Researcher: The site on this DUF4864 domain-containing protein from Alphaproteobacteria mixes aromatic and aliphatic side chains with charges of both signs. An antibody Fv has to cover the greasy surface while accommodating the charges around it.

The target sequence is MRSIILSLTLMLGLAAPLRADEDAQAVITAQIEAFLAQDVTRAYDYASPFIQQKFGSPEQFGAMVREGYPMVWRPSDVTFLEMREIAGRLWQGVRVVDTAGAGWIVDYEMIETPEGWRINGVTVRPAPDASV

The starting Fv is VH: EVQLVQSGAEVKKPGSSVKVSCKASGYTFRYYPISWVRQAPGQGLEWMGEIIVLSGRTYYAQKFQGRVTITADESTSTAYMELSSLRSEDTAVYYCARSNPFSFEHLEYWGQGTLVTVSS VL: NFMLTQPHSVSESPGKTVTISCTRSSGSITRNAVQWYQQRPGSAPTTVIYRNTERPSGVPDRFSGSIDSSSNSASLTISGLKTEDEADYYCQSLDASAYELVFGGGTKLTVL

Here is the predicted structure of the unmutated complex.
């Protein structure tokens, strides 16, 4: 189980971190599903306004992910790791396996917008084999 | 190994233009933005702008808007920065630096710098 | 638009610890990641900290970064100071609304 939903739906303040985890993880999952479906327009919609401005189109965004980040383009064995909040910034670690069978840790920077959570950046590092 | 190798030092007269080159190697040039940063003698670092090589989109700091042009030639893996209407205060070392397309704010690799001297 | 303010200079003896501050003038320091660059005389800058706290490969763990939201500042801490740490240090962050990278004014570290 990658995330836990609180059973107490009326808890104010205490539910926010778990709700933020679930909402941010849902956005990452939706973008991964969009990439696996080769729907770069949908994947682009989950990127932050800043990322969208930087690339200017779903096609340029999709080309960069496909060519530069194959472990983000077609991941498998997706596992959510510990989410970190550092000075108000939310980072979600995700372990994935690429099409060559290599393991990676993908760190997603998440920001909250009026339309919901969005992916504002991605960094990638090789996964430690035994520690995941 | 990622390397950014810049063109040599230049001496320019006020009112002229300078074009500094930055040749990249050790990585796929088109996938990484190139920024330009300058440093006047004894002063701090100042971001001038960047090019998203893949799309050709450029972004310029407001201070340099209208005087700076950043370009890239994928066939030679070379970025260029041209600064026009030079003044003595444009005397500086000009650096190119590579960023990450999805984490643009970190300048990971830097060229060696190009001294441009504008003599009055 | 915001500015990043650093002390002009700091000095300390070998083996001691120094902390260099970087204060953001408007908007929260937590809004964008803070990088720290080291620049030795005559050389290009190199990264010692990125994403507030991360060290690139090859940077000793005596370099650390932190964020203090109450003072709206970032800090670079160098413990076990060595003479080779004598350099200029710059903090840097993104102004996303202006689409500009903002550098602090720089801090000259002298190791006596």
């Amino acid at each position: 189980m990658r995330s836990i939903i609180l059973s107490l739906t009326l808890m104010l303040g205490l539910a926010a971190p778990l709700r933020a985890d679930e909402d941010a993880q849902a956005v990452i999952t939706a973008q991964i599903e969009a990439f696996l479906a080769q729907d770069v327009t949908r994947a682009y919609d989950y990127a932050s306004p800043f990322i969208q401005q930087k690339f200017g189109s779903p096609e340029q965004f999709g080309a960069m992910v496909r060519e530069g980040y194959p472990m983000v383009w077609r991941p498998s064995d997706v596992t959510f790791l510990e989410m970190r909040e550092i000075a108000g910034r939310l980072w979600q670690g995700v372990r994935v396996v690429d099409t060559a069978g290599a393991g990676w840790i993908v760190d997603y920077e998440m920001i909250e917008t009026p339309e919901g959570w969005r992916i504002n950046g991605v960094t990638v590092r090789p996964a430690p084999d035994a520690s995941v | 190994e990622v390397q950014l190798v810049q063109s040599g030092a230049e001496v320019k007269k006020p009112g002229s233009s300078v074009k500094v080159s930055c040749k990249a190697s050790g990585y796929t040039f088109r996938y990484y933005p190139i920024s330009w940063v300058r440093q006047a003698p004894g002063q701090g670092l100042e971001w001038m702008g960047e090019i998203i090589v893949l799309s050709g989109r450029t972004y310029y700091a407001q201070k340099f808007q209208g005087r700076v042009t950043i370009t890239a030639d994928e066939s030679t893996s070379t970025a260029y920065m041209e600064l026009s209407s030079l003044r003595s205060e444009d005397t500086a070392v000009y650096y190119c630096a590579r960023s990450n397309p999805f984490s643009f704010e970190h300048l990971e690799y830097w060229g060696q710098g190009t001294l441009v001297t504008v003599s009055s | 638009n915001f500015m990043l303010t650093q002390p002009h200079s700091v000095s300390e003896s070998p083996g001691k610890t120094v902390t260099i501050s970087c204060t953001r003038s408007s908007g929260s320091i937590t809004r964008n990641a803070v990088q720290w660059y080291q620049q030795r005389p005559g050389s290009a800058p190199t990264t010692v900290i990125y994403r507030n706290t991360e060290r690139p490969s090859g940077v000793p763990d005596r370099f650390s970064g932190s964020i203090d939201s109450s003072s709206n500042s970032a800090s670079l801490t160098i413990s076990g100071l060595k003479t080779e740490d004598e350099a200029d240090y710059y903090c840097q962050s993104l102004d996303a609304s202006a689409y500009e990278l903002v550098f602090g004014g720089g801090t000259k570290l002298t190791v006596l």

Modeller: Everything said here about binding, structures and outcomes alike, is computed rather than measured. Numbering is sequential along each chain. HC and LC mark the binder's heavy and light chains, and residues without a prefix belong to the target. At the start, HC F102 lies among F55, F61, M64, V65, Y69 and V122, while the light chain reaches F50, A87 and W91.

Researcher: What does the first step, HC I52R, do to complex formation?

Modeller: It is predicted to be strongly disfavoured, so the start remains the running best. HC I52, in CDR-H2, rests against K54. The variant cannot be placed reliably, so its contacts are unknown, but putting a long cation beside a lysine plausibly brings repulsion and crowding.

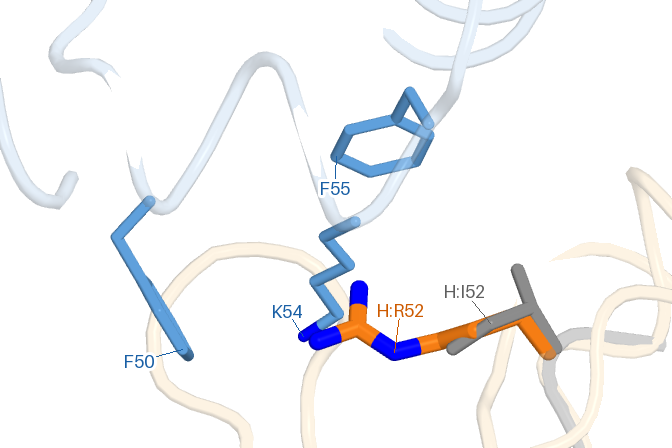
HC I52R is laid onto the earlier design's pose near F50, K54 and F55, with the old side chain gray, the new one orange and target residues blue. The close-ups each come from a single predicted structure, whose polar contacts are dashed; the description keeps to bonds found in a majority of the models.

Researcher: Does HC L54R/N100D improve recognition of the target?

Modeller: No, predicted recognition is far worse. HC L54 in CDR-H2 touches M64, and HC N100 in CDR-H3 hydrogen-bonds to Y69. No dependable arrangement emerges once both are charged. Burying either charge could be costly, but this step cannot separate them.

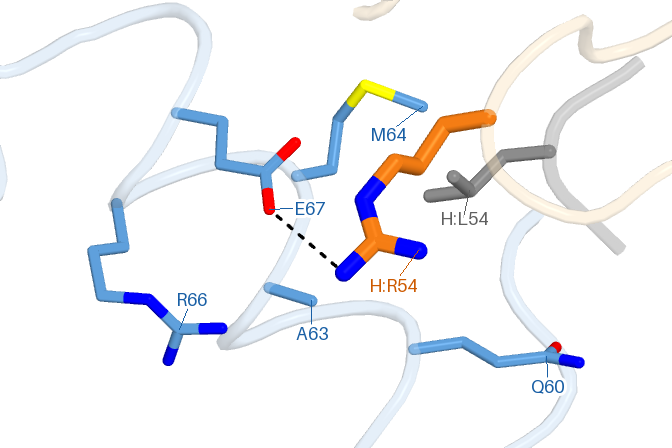
HC L54R is shown with Q60, A63, M64, R66 and E67.

Researcher: Is LC T30W/A96M worse at binding than the running best?

Modeller: Yes, it is predicted to be much worse. LC T30 in CDR-L1 sits against A87, and LC A96 in CDR-L3 only grazes F50. Both replacements are larger and may not fit, though without a trustworthy model of the complex neither can be singled out.

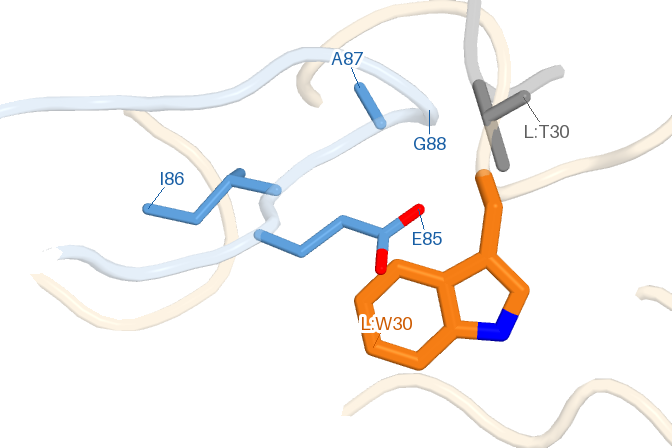
LC T30W is shown with E85, I86, A87 and G88.

Researcher: How does HC Y31R affect complex formation?

Modeller: It is predicted to be strongly favoured, and this variant becomes the running best. The tyrosine in CDR-H1 contacts M64 and E67 and hydrogen-bonds to E67. Arginine instead lies along E67 and G68 and hydrogen-bonds to the E67 backbone. A flexible, positive donor probably suits this acidic end of the helix.

Elsewhere, HC L54 gains contact with A63 and E67, and HC F102 with I51. LC T30 leaves A87, and R84 loses both its salt bridge to LC E54 and its closeness to the like-charged LC R51, so the benefit may not be purely local.

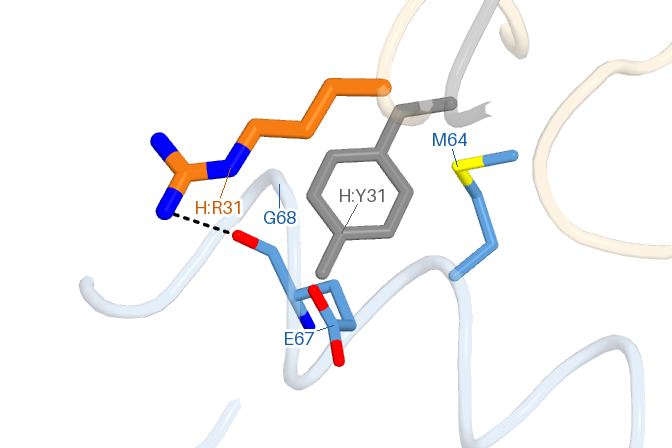
HC Y31R is shown with M64, E67 and G68.

Researcher: Does adding HC R57D give better recognition?

Modeller: No, recognition is expected to worsen sharply. HC R57 in CDR-H2 hydrogen-bonds to the backbone of Q53 and K54 and leans on F55. The variant has no reliable placement. Aspartate is shorter and cannot donate hydrogen bonds to backbone carbonyls, which may explain the loss.

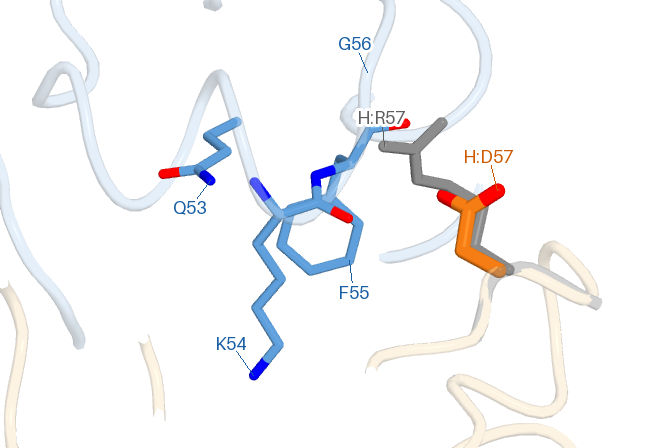
HC R57D is laid onto the earlier design's pose beside Q53, K54, F55 and G56.

Researcher: Is HC R31F a poorer binder than the running best?

Modeller: Yes, far poorer in the predictions, and its position on the target is uncertain. Phenylalanine has neither arginine's charge nor a side-chain donor for the E67 backbone. Since tyrosine also ranks well below arginine, an aromatic ring seems a weaker match for this spot.

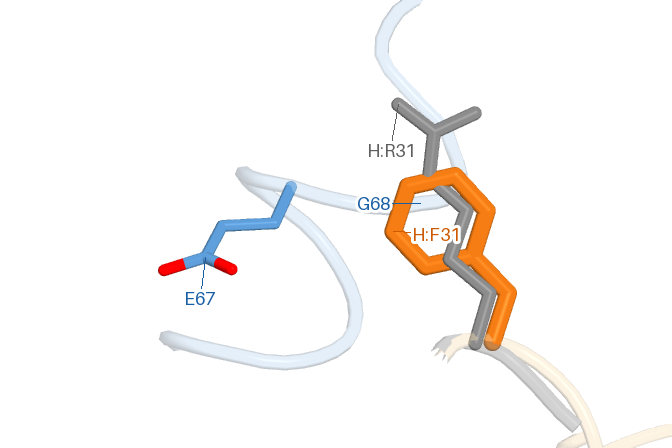
HC R31F is shown with E67 and G68.

Researcher: What is the effect of HC S99G on complex formation?

Modeller: It is predicted to be heavily disfavoured. Neither serine nor glycine at this CDR-H3 position keeps a consistent contact with the target, so the contacts do not explain the result. Glycine might loosen the loop that presents HC F102, but that is conjecture.

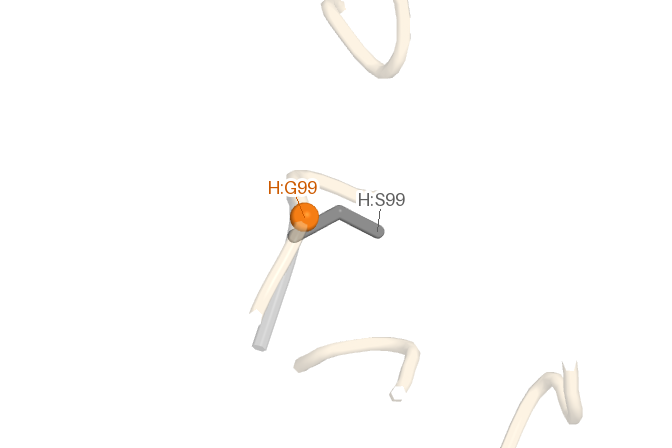
HC S99G is shown with no target residue close enough to be drawn.

Researcher: Does HC R31K/R57F confer improved recognition?

Modeller: No, modelled recognition falls steeply, with no credible bound arrangement. Lysine keeps the charge near E67 but lacks arginine's broad hydrogen-bonding group. Phenylalanine cannot reproduce the bonds from HC R57 to the Q53 and K54 backbone. Either change, or both, could be responsible.

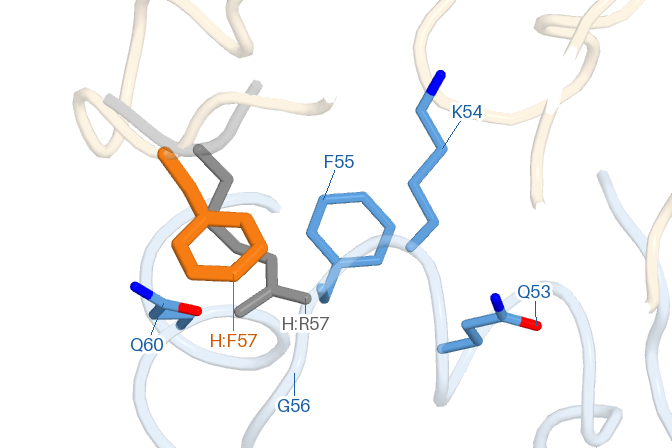
HC R57F is shown with Q53, K54, F55, G56 and Q60.

Researcher: Does HC L54H bind less well than the running best?

Modeller: Yes, it is predicted to be worse. Leucine touches A63, M64 and E67, whereas histidine keeps only A63 and M64. HC R31 also stops packing against E67, and HC F102 against I51. A flat, polar ring probably follows this helix surface less well than leucine does.

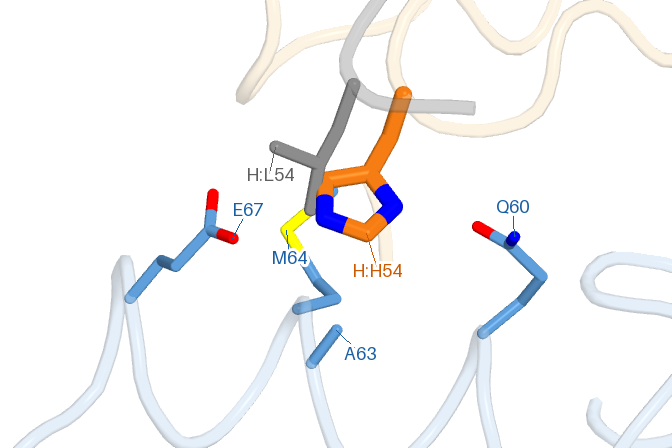
HC L54H is shown with Q60, A63, M64 and E67.

Researcher: What happens to complex formation with HC S103L/LC T30Y?

Modeller: It is predicted to be strongly disfavoured. HC S103 in CDR-H3 only brushes V122 and T123, as LC T30 does A87 and G88. The leucine now settles against T123 and the tyrosine against A87 and G88, but HC L54 loses its packing with E67, and HC Y59 with K54. Added bulk at one or both sites may shift the binder away from contacts that matter more.

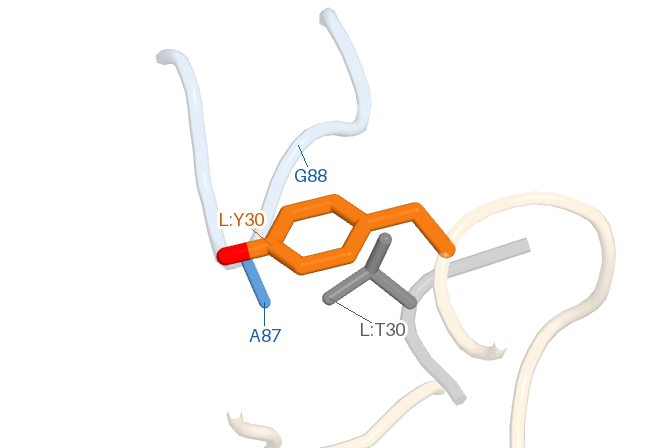
LC T30Y is shown with A87 and G88.

Researcher: Is recognition improved by HC R57S/LC A33L?

Modeller: No, it is computed to be far worse, and the complex cannot be modelled with confidence. Serine is probably too short to replace arginine at Q53, K54 and F55. LC A33 in CDR-L1 has no lasting target contact, though leucine there could crowd neighbouring loops. The step does not isolate either effect.

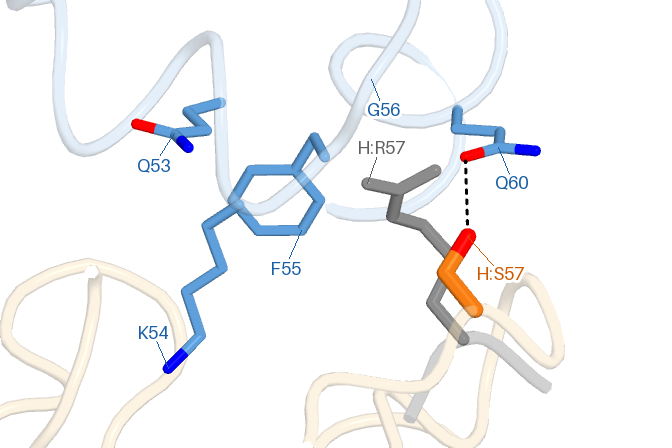
HC R57S is shown with Q53, K54, F55, G56 and Q60.

Researcher: Is HC L54R on its own worse at binding than the running best?

Modeller: Yes, predicted binding is much worse. Leucine covers A63, M64 and E67, while the arginine variant finds no convincing fit, despite the nearby glutamate. Together with the histidine result, this suggests that the position needs a compact nonpolar side chain.

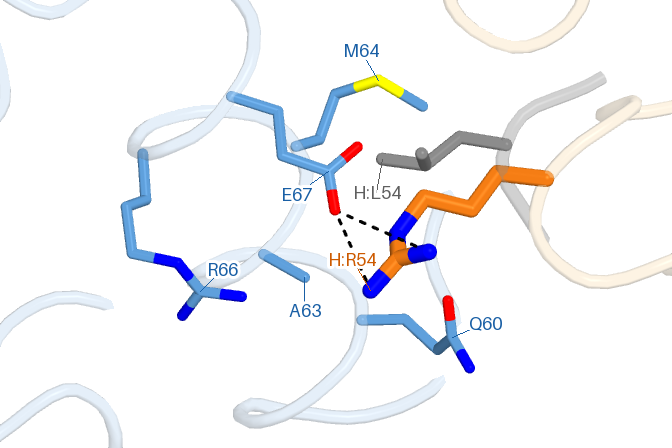
HC L54R is shown beside Q60, A63, M64, R66 and E67.

Researcher: How does LC N52D affect complex formation?

Modeller: It is predicted to be favoured, and the change joins HC Y31R in the running best. Asparagine in CDR-L2 rests on A87, whereas aspartate forms a salt bridge with R89. Adding a complementary charge with almost no change in size is the likely benefit. LC T30 also regains A87, although LC R51 again comes close to the like-charged R84.

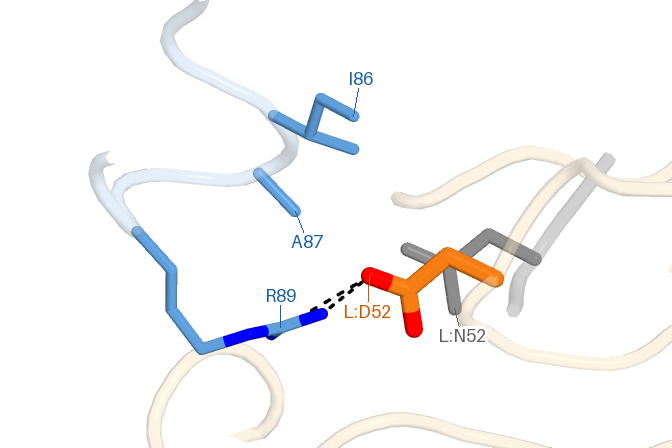
LC N52D is shown with I86, A87 and R89.

Researcher: Does HC P33I/S103G improve recognition?

Modeller: Yes, predicted recognition improves, and both changes enter the running best. HC P33 in CDR-H1 has no stable target contact, and isoleucine just reaches K54. Glycine at HC 103 keeps serine's light touch on V122 but not on T123.

Elsewhere, HC F104 gains packing with T123 and HC R31 with G68, and LC E54 recovers its salt bridge to R84, while HC F102 loses its packing with V122. The gain may come from the loops resettling, and neither change can be credited alone.

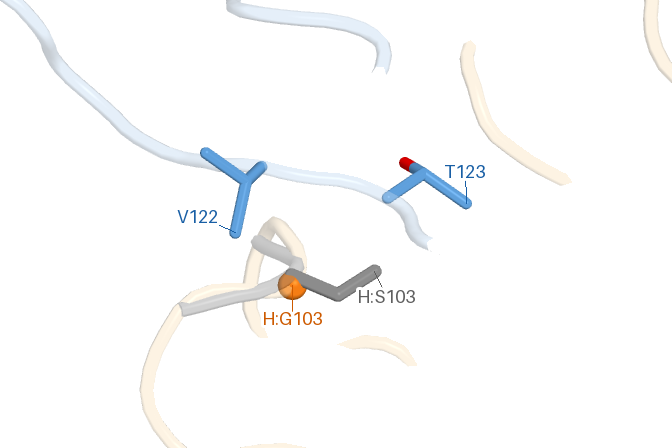
HC S103G is shown with V122 and T123.

Researcher: Is LC R51K/D52E worse at binding than the running best?

Modeller: No, it is predicted to be about equivalent, and the running best stays. Lysine keeps arginine's contact with W91, its hydrogen bond to T123 and its proximity to R84, but lacks its salt bridge to D107. Glutamate still pairs with R89. Preserving both charges in CDR-L2 may be enough here.

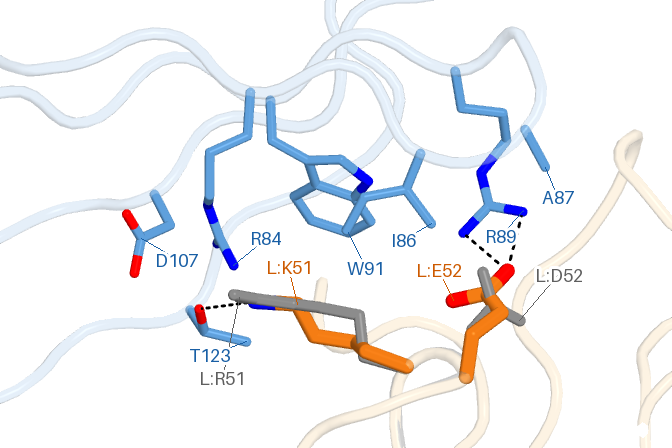
LC R51K/D52E is shown with R84, R89, W91, D107 and T123.

Researcher: Which design ranks highest overall?

Modeller: The one carrying HC Y31R/P33I/S103G and LC N52D. It is predicted to bind far better than the start, and its interface is modelled with confidence.

Its sequence is VH: EVQLVQSGAEVKKPGSSVKVSCKASGYTFRRYIISWVRQAPGQGLEWMGEIIVLSGRTYYAQKFQGRVTITADESTSTAYMELSSLRSEDTAVYYCARSNPFGFEHLEYWGQGTLVTVSS VL: NFMLTQPHSVSESPGKTVTISCTRSSGSITRNAVQWYQQRPGSAPTTVIYRDTERPSGVPDRFSGSIDSSSNSASLTISGLKTEDEADYYCQSLDASAYELVFGGGTKLTVL

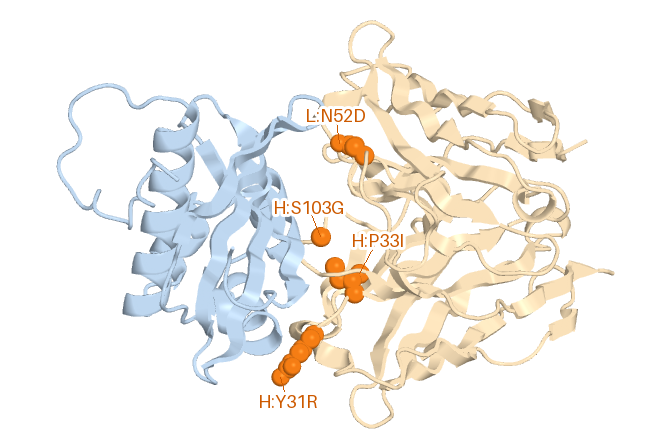
The whole final complex is shown with the target pale blue, the binder pale orange and the side chains that differ from the start as orange spheres.

Researcher: What does this target want from a binder?

Modeller: The favoured model centres on HC F102, which sits among I51, F55, F61, M64, V65 and Y69 and pairs its backbone with that of V122. HC P101 and HC F104 flank it, and LC L94 and LC Y99 cover F50. None of these is varied, so their importance is inferred from structure alone.

Around that centre, the predictions favour arginine at HC 31 for E67, arginine at HC 57 for the backbone around K54, and aliphatic side chains at HC 52 and HC 54. They also favour an acid at LC 52 facing R89, serine over glycine at HC 99, and HC I33 together with HC G103.

They disfavour arginine at HC 52 or HC 54, histidine at HC 54, aromatics at HC 31 and aspartate at HC 57. Large aromatics at LC 30 also fare poorly, though they appear only alongside other changes.